# Side-chain swaps in a minibinder against citrate lyase holo-[acyl-carrier protein] synthase

The target is citrate lyase holo-[acyl-carrier protein] synthase from *Xanthomonas oryzae*.

Target sequence: MRSGELSPAQKVCEFRDQIADARASLLAGSRMTVLQLGVNVPGFPKDRAAASRAFAAGLKAVQGMALPVRPARQFVGDSGLAALFVCDAPPVDVKRAAVGLEEASLVGRTWDIDVYGPDGRTVARADLRIGPRECFVCNGVAKRCAATRAHDLATVAARFDALAMSEPAS

Starting binder: QFDVDVDDPDFKLAVEDVQEKLEEIEGGSPEDQIEAILEMQQQLVEFHDFSDDNDEIYKGVRQIVNALAPLITAINLFRLLFF

In silico complex, binder last:
Amino acid sequence: MRSGELSPAQKVCEFRDQIADARASLLAGSRMTVLQLGVNVPGFPKDRAAASRAFAAGLKAVQGMALPVRPARQFVGDSGLAALFVCDAPPVDVKRAAVGLEEASLVGRTWDIDVYGPDGRTVARADLRIGPRECFVCNGVAKRCAATRAHDLATVAARFDALAMSEPAS
Amino acid sequence: QFDVDVDDPDFKLAVEDVQEKLEEIEGGSPEDQIEAILEMQQQLVEFHDFSDDNDEIYKGVRQIVNALAPLITAINLFRLLFF
């Protein structure tokens, strides 16, 4: 890596900064709930074919919700795949529906659907007494497995790809 | 050692892992050190993927990823002098 160039992880952080800025603008402008669809892609680049398929399925799933969601922004590149939607509904109702989408299909396990109220605060799964996201590889907690590097990258990526290529819910 | 105050037990585990790994690689080749630091940065951004909540974890991850970047630069400079 050359001096002055950003590492892949730094590029991901800049990508996330752009999303955070756009999200803040939507919240200030709309005073509505903001839904953020992402895909938890292991490794880099994050826009490979399986990930892009999972993202497209996620966009369709969110747009098909029985809530008044409207697309606002998309961010697509090697550093990530993300979309922002606005929804005129209580954040708790939107989060409950979002978790329902994540749990309805195998491909849904690849999505990371975050929900922000007009106050800028996220609604967590724990706020709804819903369990944490499961690891792609084992039956443990995904966050803990990532924090401790419980599984090697190749194993995680293979499981992600299998989930990403599975059929969406009918 | 990183000065990041995030009240999240899994974040603390991730930081401890980075600190332990940095100590492990002190005696390694420049190539192995750079690879390990890039892997530490990648681990942190992927840890954030599964943290569905908050600005503190996001900011903490970004701070550590950016704090690790000068080490890569310094190791690359060392390689140029002795390569």
């Amino acid at each position: 890596m050359r001096s002055g160039e950003l590492s892949p992880a730094q590029k991901v952080c800049e990508f996330r900064d752009q999303i955070a800025d756009a999200r803040a603008s939507l919240l200030a402008g709309s005073r509505m709930t903001v839904l953020q669809l992402g895909v938890n892609v292991p490794g880099f680049p994050k826009d490979r074919a399986a990930a892009s398929r999972a993202f497209a399925a996620g966009l369709k799933a969110v747009q098909g919700m029985a809530l008044p969601v409207r697309p606002a922004r998309q961010f697509v590149g090697d550093s990530g795949l993300a979309a922002l939607f606005v929804c005129d509904a209580p954040p708790v109702d939107v989060k409950r529906a979002a978790v329902g989408l994540e749990e309805a299909s195998l491909v849904g396990r690849t999505w990371d659907i975050d929900v922000y109220g007009p106050d800028g605060r996220t609604v967590a799964r724990a706020d709804l007494r819903i369990g944490p996201r499961e690891c792609f590889v084992c039956n443990g907690v995904a966050k803990r497995c990532a924090a401790t590097r419980a599984h090697d990258l190749a194993t995680v990526a293979a499981r992600f790809d299998a989930l990403a290529m599975s059929e969406p819910a009918s | 050692q990183f000065d990041v105050d995030v009240d999240d037990p899994d974040f603390k585990l991730a930081v401890e892992d980075v600190q332990e790994k940095l100590e492990e690689i002190e005696g390694g080749s420049p190539e192995d050190q750079i690879e390990a630091i890039l892997e530490m940065q990648q681990q942190l951004v992927e840890f954030h993927d599964f943290s569905d909540d908050n600005d503190e974890i996001y900011k903490g991850v970004r701070q550590i990823v950016n704090a690790l970047a000068p080490l890569i630069t310094a190791i690359n400079l060392f390689r140029l002098l002795f390569f």

All structures and binding outcomes here are computed predictions, not measurements.

## 1. F50D and Y58N

With F50D and Y58N, predicted association is disfavored relative to the starting design, which remains the current lead. Binder F50 rests against target N40, F136, A142 and K143, whereas aspartate reaches only A142 and A146. Binder Y58 lies against target R16 and hydrogen-bonds to D17, while asparagine merely grazes R16. Losing either ring could explain the decline.

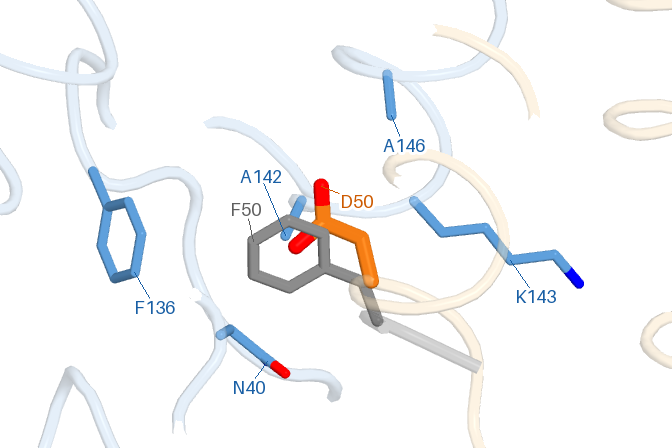
F50D near target N40, F136 and A142, with the old side chain gray, the new one orange and target residues blue. These views use one predicted model apiece and draw its polar contacts as dashes; the discussion ignores those that don't recur across predictions.

## 2. L13D, A14W and F47Q

Together, L13D, A14W and F47Q are predicted to impair binding severely. In the current lead, binder L13 touches target T148, A14 touches A147, and F47 covers K143 and A147. The variant cannot be placed reliably, so its contacts are unknown. Polar replacements may spoil this nonpolar patch, or tryptophan may crowd it.

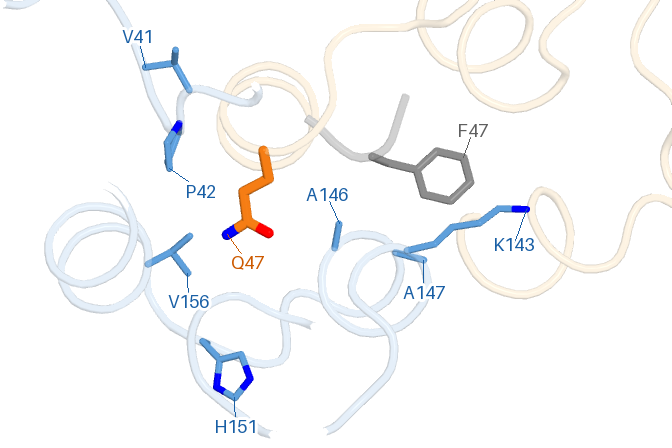
F47Q near target K143, A146 and A147, with the variant superimposed on the earlier design's pose.

## 3. V4H, Q42M and F50W

Here's the takeaway for V4H, Q42M and F50W: predicted binding improves, and this variant becomes the current lead. Binder Q42 touches target G43, but the flexible, nonpolar methionine settles against P8, A9 and F44. Binder W50 keeps the phenylalanine's partners and adds target R133, whose positive charge suits a broad aromatic ring. Position 4 makes no lasting contact either way, so fuller packing at 42, 50 or both is the likely cause.

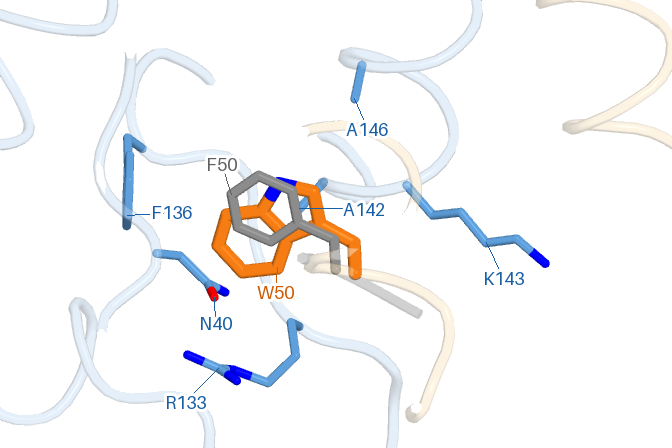
F50W among target N40, R133, F136, A142 and K143.

## 4. E46D, N76R and F82N

The variant with E46D, N76R and F82N is expected to bind on par with the current lead, which stays in place. Though shorter, binder D46 preserves the contact with target P42, the hydrogen bond to the G43 backbone and the salt bridge with K46. N76R gives up a hydrogen bond to the backbone of target M1, apparently at little cost. Binder position 82 stays out of the interface.

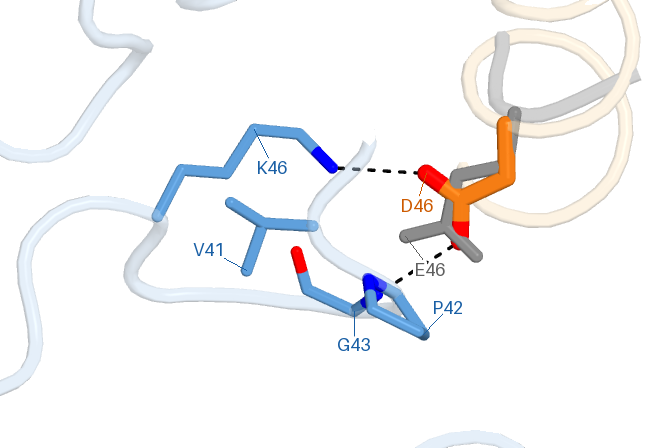
E46D beside target P42, G43 and K46.

## 5. D49N and T73S

For predicted binding, D49N and T73S are inconsequential, and neither is kept. At binder position 49, the amide replaces a salt bridge to target R16 with a hydrogen bond and still touches N40, suggesting that the charge is dispensable. Either residue at binder position 73 only brushes target S3 and G4.

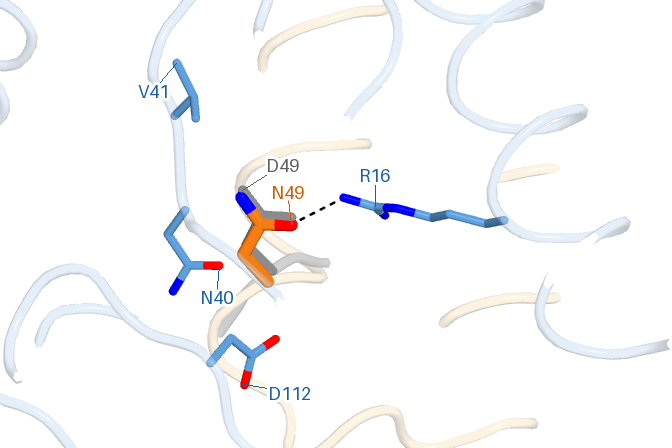
D49N beside target R16 and N40.

## 6. E46D and N66Q

For the binder carrying E46D and N66Q, modelled association is on par with the current lead, which is retained. Binder D46 again keeps the glutamate's partners, and Q66 hydrogen-bonds to target Q10 as asparagine does. Both swaps change length while preserving the functional group, which may be why they are tolerated.

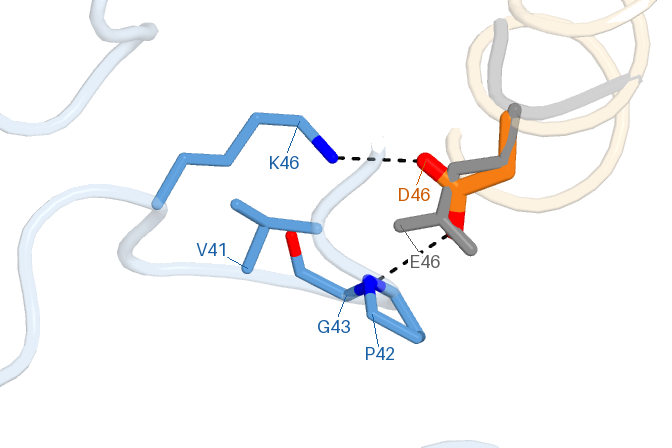
E46D with target V41, P42, G43 and K46.

## 7. Q43M and D49N

Q43M and D49N are predicted to make no difference to binding, so the current lead stands. Binder M43 still lies along target R149 but loses the glutamine's hydrogen bond to it. Binder N49 again hydrogen-bonds to target R16. The lost interactions may be minor, or offset by gains such as a salt bridge between binder D52 and target R133.

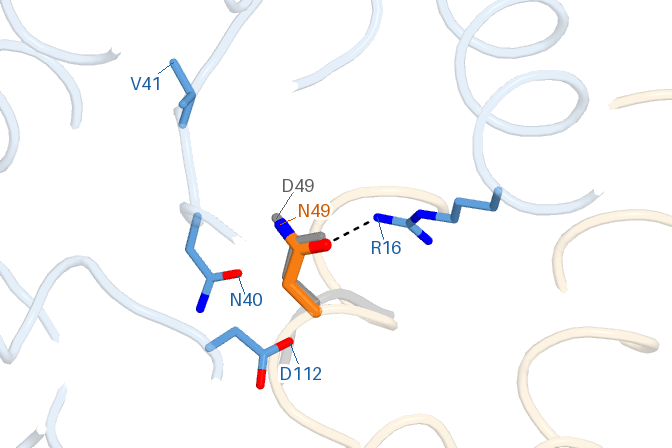
D49N with target R16, N40, V41 and D112.

## 8. A14L, M42Q and W50F

The takeaway for A14L, M42Q and W50F is that predicted binding deteriorates, and the swaps are dropped. Binder L14 touches target A147 just as alanine does. Binder Q42, however, only skims the patch around target P8, A9 and F44, and F50 no longer reaches R133. Salt bridges to target K46 and R149 also disappear. The reversions are the likelier culprits, since they undo the packing gained in variant 3.

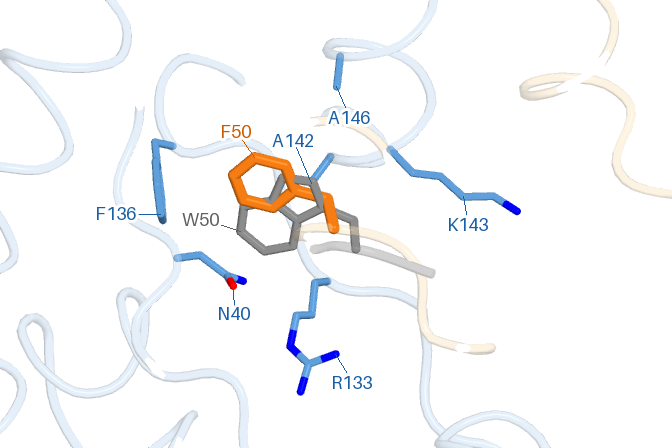
W50F near target N40, R133 and F136.

## 9. E46D and D49Y

The variant with E46D and D49Y is expected to bind about as well as the current lead, and does not replace it. Binder D46 keeps its bonds to target G43 and K46 but leaves P42. Binder Y49 touches target N40 and loses the salt bridge with R16. That arginine now pairs with binder D53, so a nearby acid may be compensating.

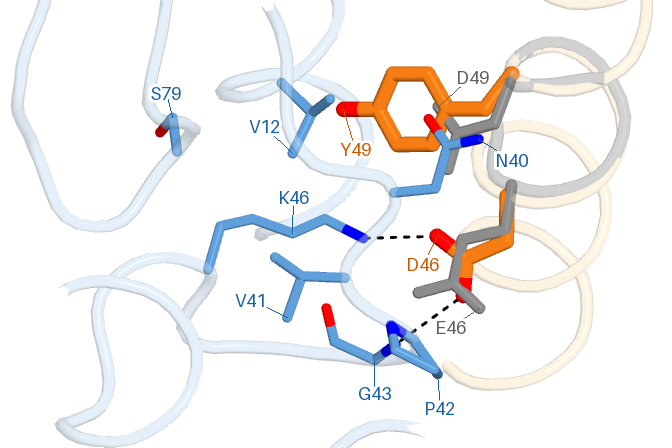
D49Y and E46D near target N40, G43 and K46.

## 10. D8N, S51R and R62Y

For predicted binding, D8N, S51R and R62Y are together harmful, and none is carried forward. Binder S51 hardly meets the target, whereas arginine forms salt bridges with target D112 and D114. Meanwhile, D8N removes the salt bridge to target K143, and R62Y removes the one to target D17 while staying against C13. The new charge pairs apparently do not repay the losses.

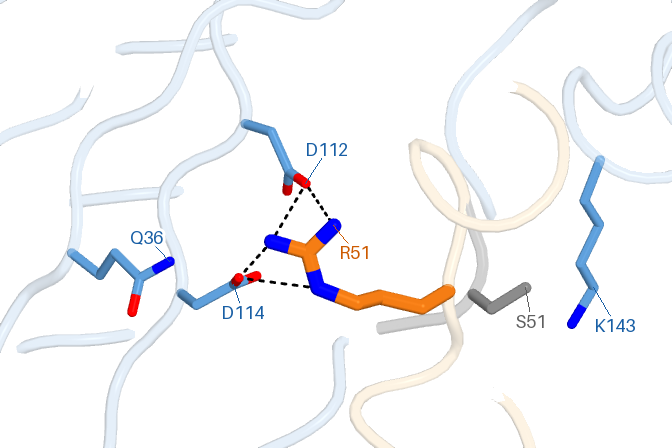
S51R near target D112, D114 and K143.

## 11. D53L and I72L

With D53L and I72L, computed association is strongly disfavored relative to the current lead, which stays. In the binder's loop, D53 forms a salt bridge with target R23 and hydrogen-bonds to Y116, though it sits near the like-charged D114. Binder I72 touches target M1. Neither leucine holds a lasting contact, and binder N66 loses its bond to target Q10. Detaching the loop, the third helix's contacts or both may explain the drop.

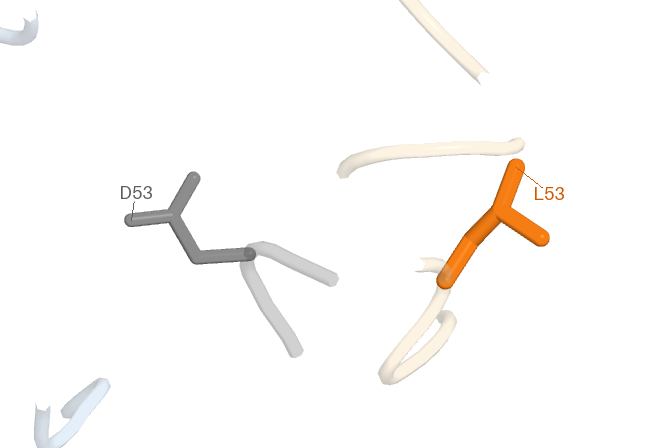
D53L with the old binder superimposed on the new pose, and no target residue near enough to draw.

## 12. Q41H and Q43Y

Q41H and Q43Y are predicted to impair binding greatly, and both are discarded. Binder H41 stays against target A9 but loses the hydrogen bond to S7. Binder Y43 trades a hydrogen bond to target R149 for bonds to the backbone of A146 and A147. Binder A14, D17 and V65 also lose packing contacts, hinting that the rings shift how the helices sit.

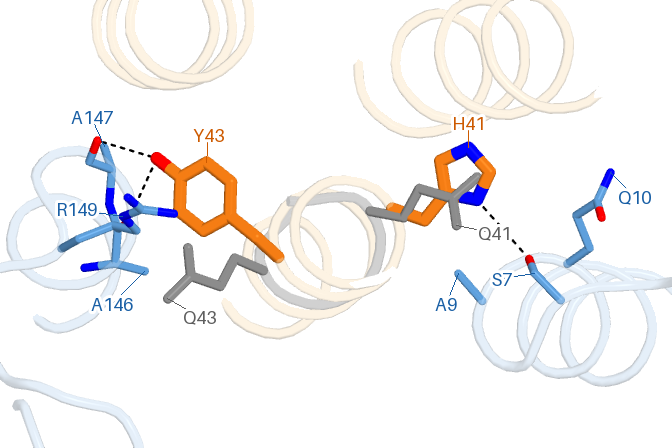
Q43Y and Q41H near target S7, A9, A146, A147 and R149.

## 13. A14I, Q41Y and W50Q

Here's the takeaway for A14I, Q41Y and W50Q: predicted binding deteriorates sharply, leaving the current lead unchanged. Binder I14 still touches target A147, but a ring at 41 again forfeits the hydrogen bond to target S7. Binder Q50 keeps target A142 and K143 while losing N40, R133 and F136, and binder M42 slips off target P8 and F44. Both the missing bond and the thinner packing plausibly contribute.

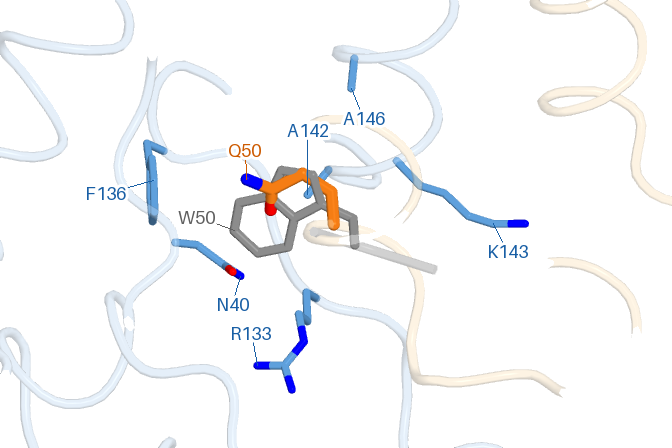
W50Q among target N40, R133, F136, A142 and K143.

## 14. Q19E and D53G

The variant with Q19E and D53G is predicted to bind more strongly than the current lead, and takes its place. Binder position 19 has no lasting target contact before or after. G53 gives up the salt bridge with target R23, but its backbone hydrogen-bonds to D114 and Y116. Neighboring binder D52 gains a salt bridge with target K95 and a hydrogen bond to the R125 backbone, although it now approaches the like-charged D114 itself.

Small, flexible glycine may let the loop settle onto the target. Leucine in variant 11 also removes the acid but makes no replacement contacts, so removing the charge is unlikely to be the whole explanation. A contribution from Q19E cannot be excluded.

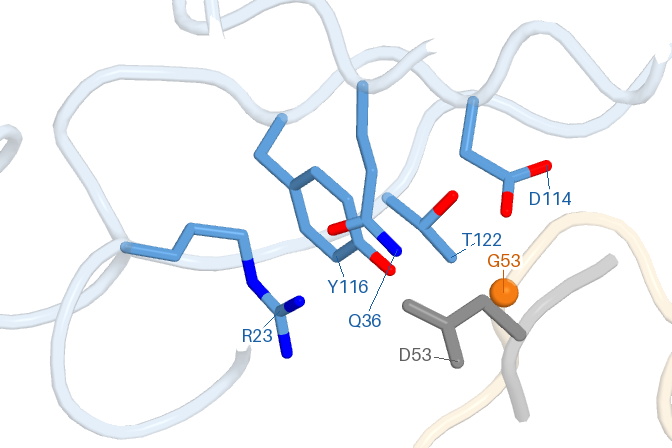
D53G near target R23, D114 and Y116.

## 15. A14L and E46D

For modelled binding, A14L and E46D are inconsequential, and neither is adopted. Binder L14 maintains contact with target A147, while D46 leaves target P42 but holds G43 and K46. This tolerance of leucine supports blaming the reversions in variant 8.

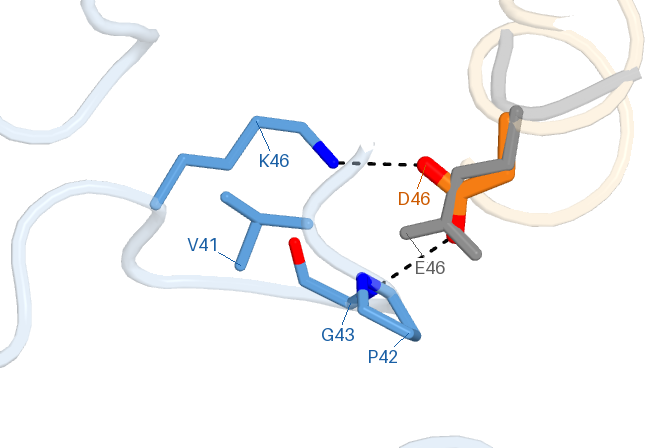
E46D alongside target P42, G43 and K46.

## 16. E46S, F47M and I57A

For the binder carrying E46S, F47M and I57A, predicted association is disfavored relative to the current lead, which is kept. Short, neutral S46 loses target P42, G43 and K46. Binder M47 retains the phenylalanine's contacts with target K143, A146 and A147, and I57A removes only a glancing touch on K143. Since aspartate is repeatedly tolerated at 46, losing the acid is the likeliest cause, though no variant isolates it.

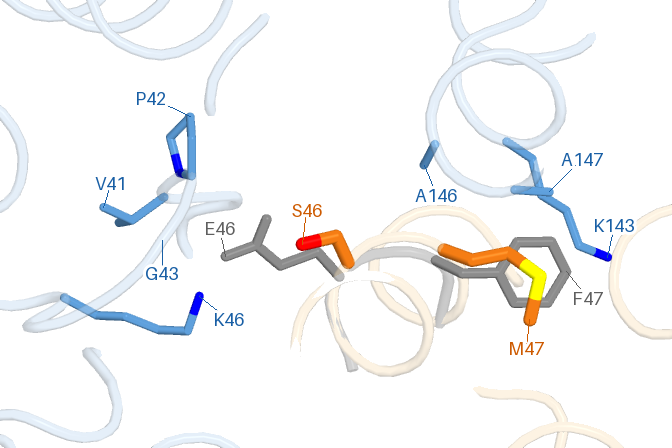
F47M and E46S near target G43, K46, K143 and A147.

## The resulting design

The best design overall is variant 14, which carries V4H, Q19E, Q42M, F50W and D53G. It is predicted to bind better than the start, with a confidently modelled interface.

Final binder: QFDHDVDDPDFKLAVEDVEEKLEEIEGGSPEDQIEAILEMQMQLVEFHDWSDGNDEIYKGVRQIVNALAPLITAINLFRLLFF

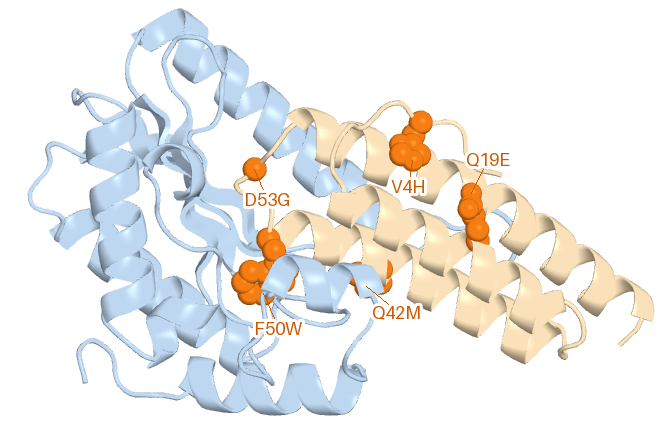
The whole final complex, with the target pale blue, the binder pale orange and side chains that differ from the start as orange spheres.

## What this target wants from a binder

The binder's second helix carries most of the interface. Because the swaps come in groups, preferences at single positions are inferences. The predictions favor methionine at 42 against target P8, A9 and F44, and tryptophan at 50 against target R133, F136 and their neighbors. Around these, they favor glutamine at 41 for target S7, either acid at 46 for target K46, and a nonpolar side chain at 47. In the following loop, they favor glycine at 53, with its backbone bonded to target D114 and Y116.

On the flanks, the predictions favor keeping binder D8 paired with target K143, binder Y58 and R62 engaged with target D17, and binder I72 against target M1. Binder positions 49 and 76 appear more forgiving, and leucine at 14, methionine at 43 and glutamine at 66 are tolerated.

The predictions disfavor combinations that put polar residues in place of the ring at 50, rings at 14, 41 or 43, serine at 46, or leucine at 53 and 72. They also caution against sacrificing established contacts for new salt bridges or hydrogen bonds.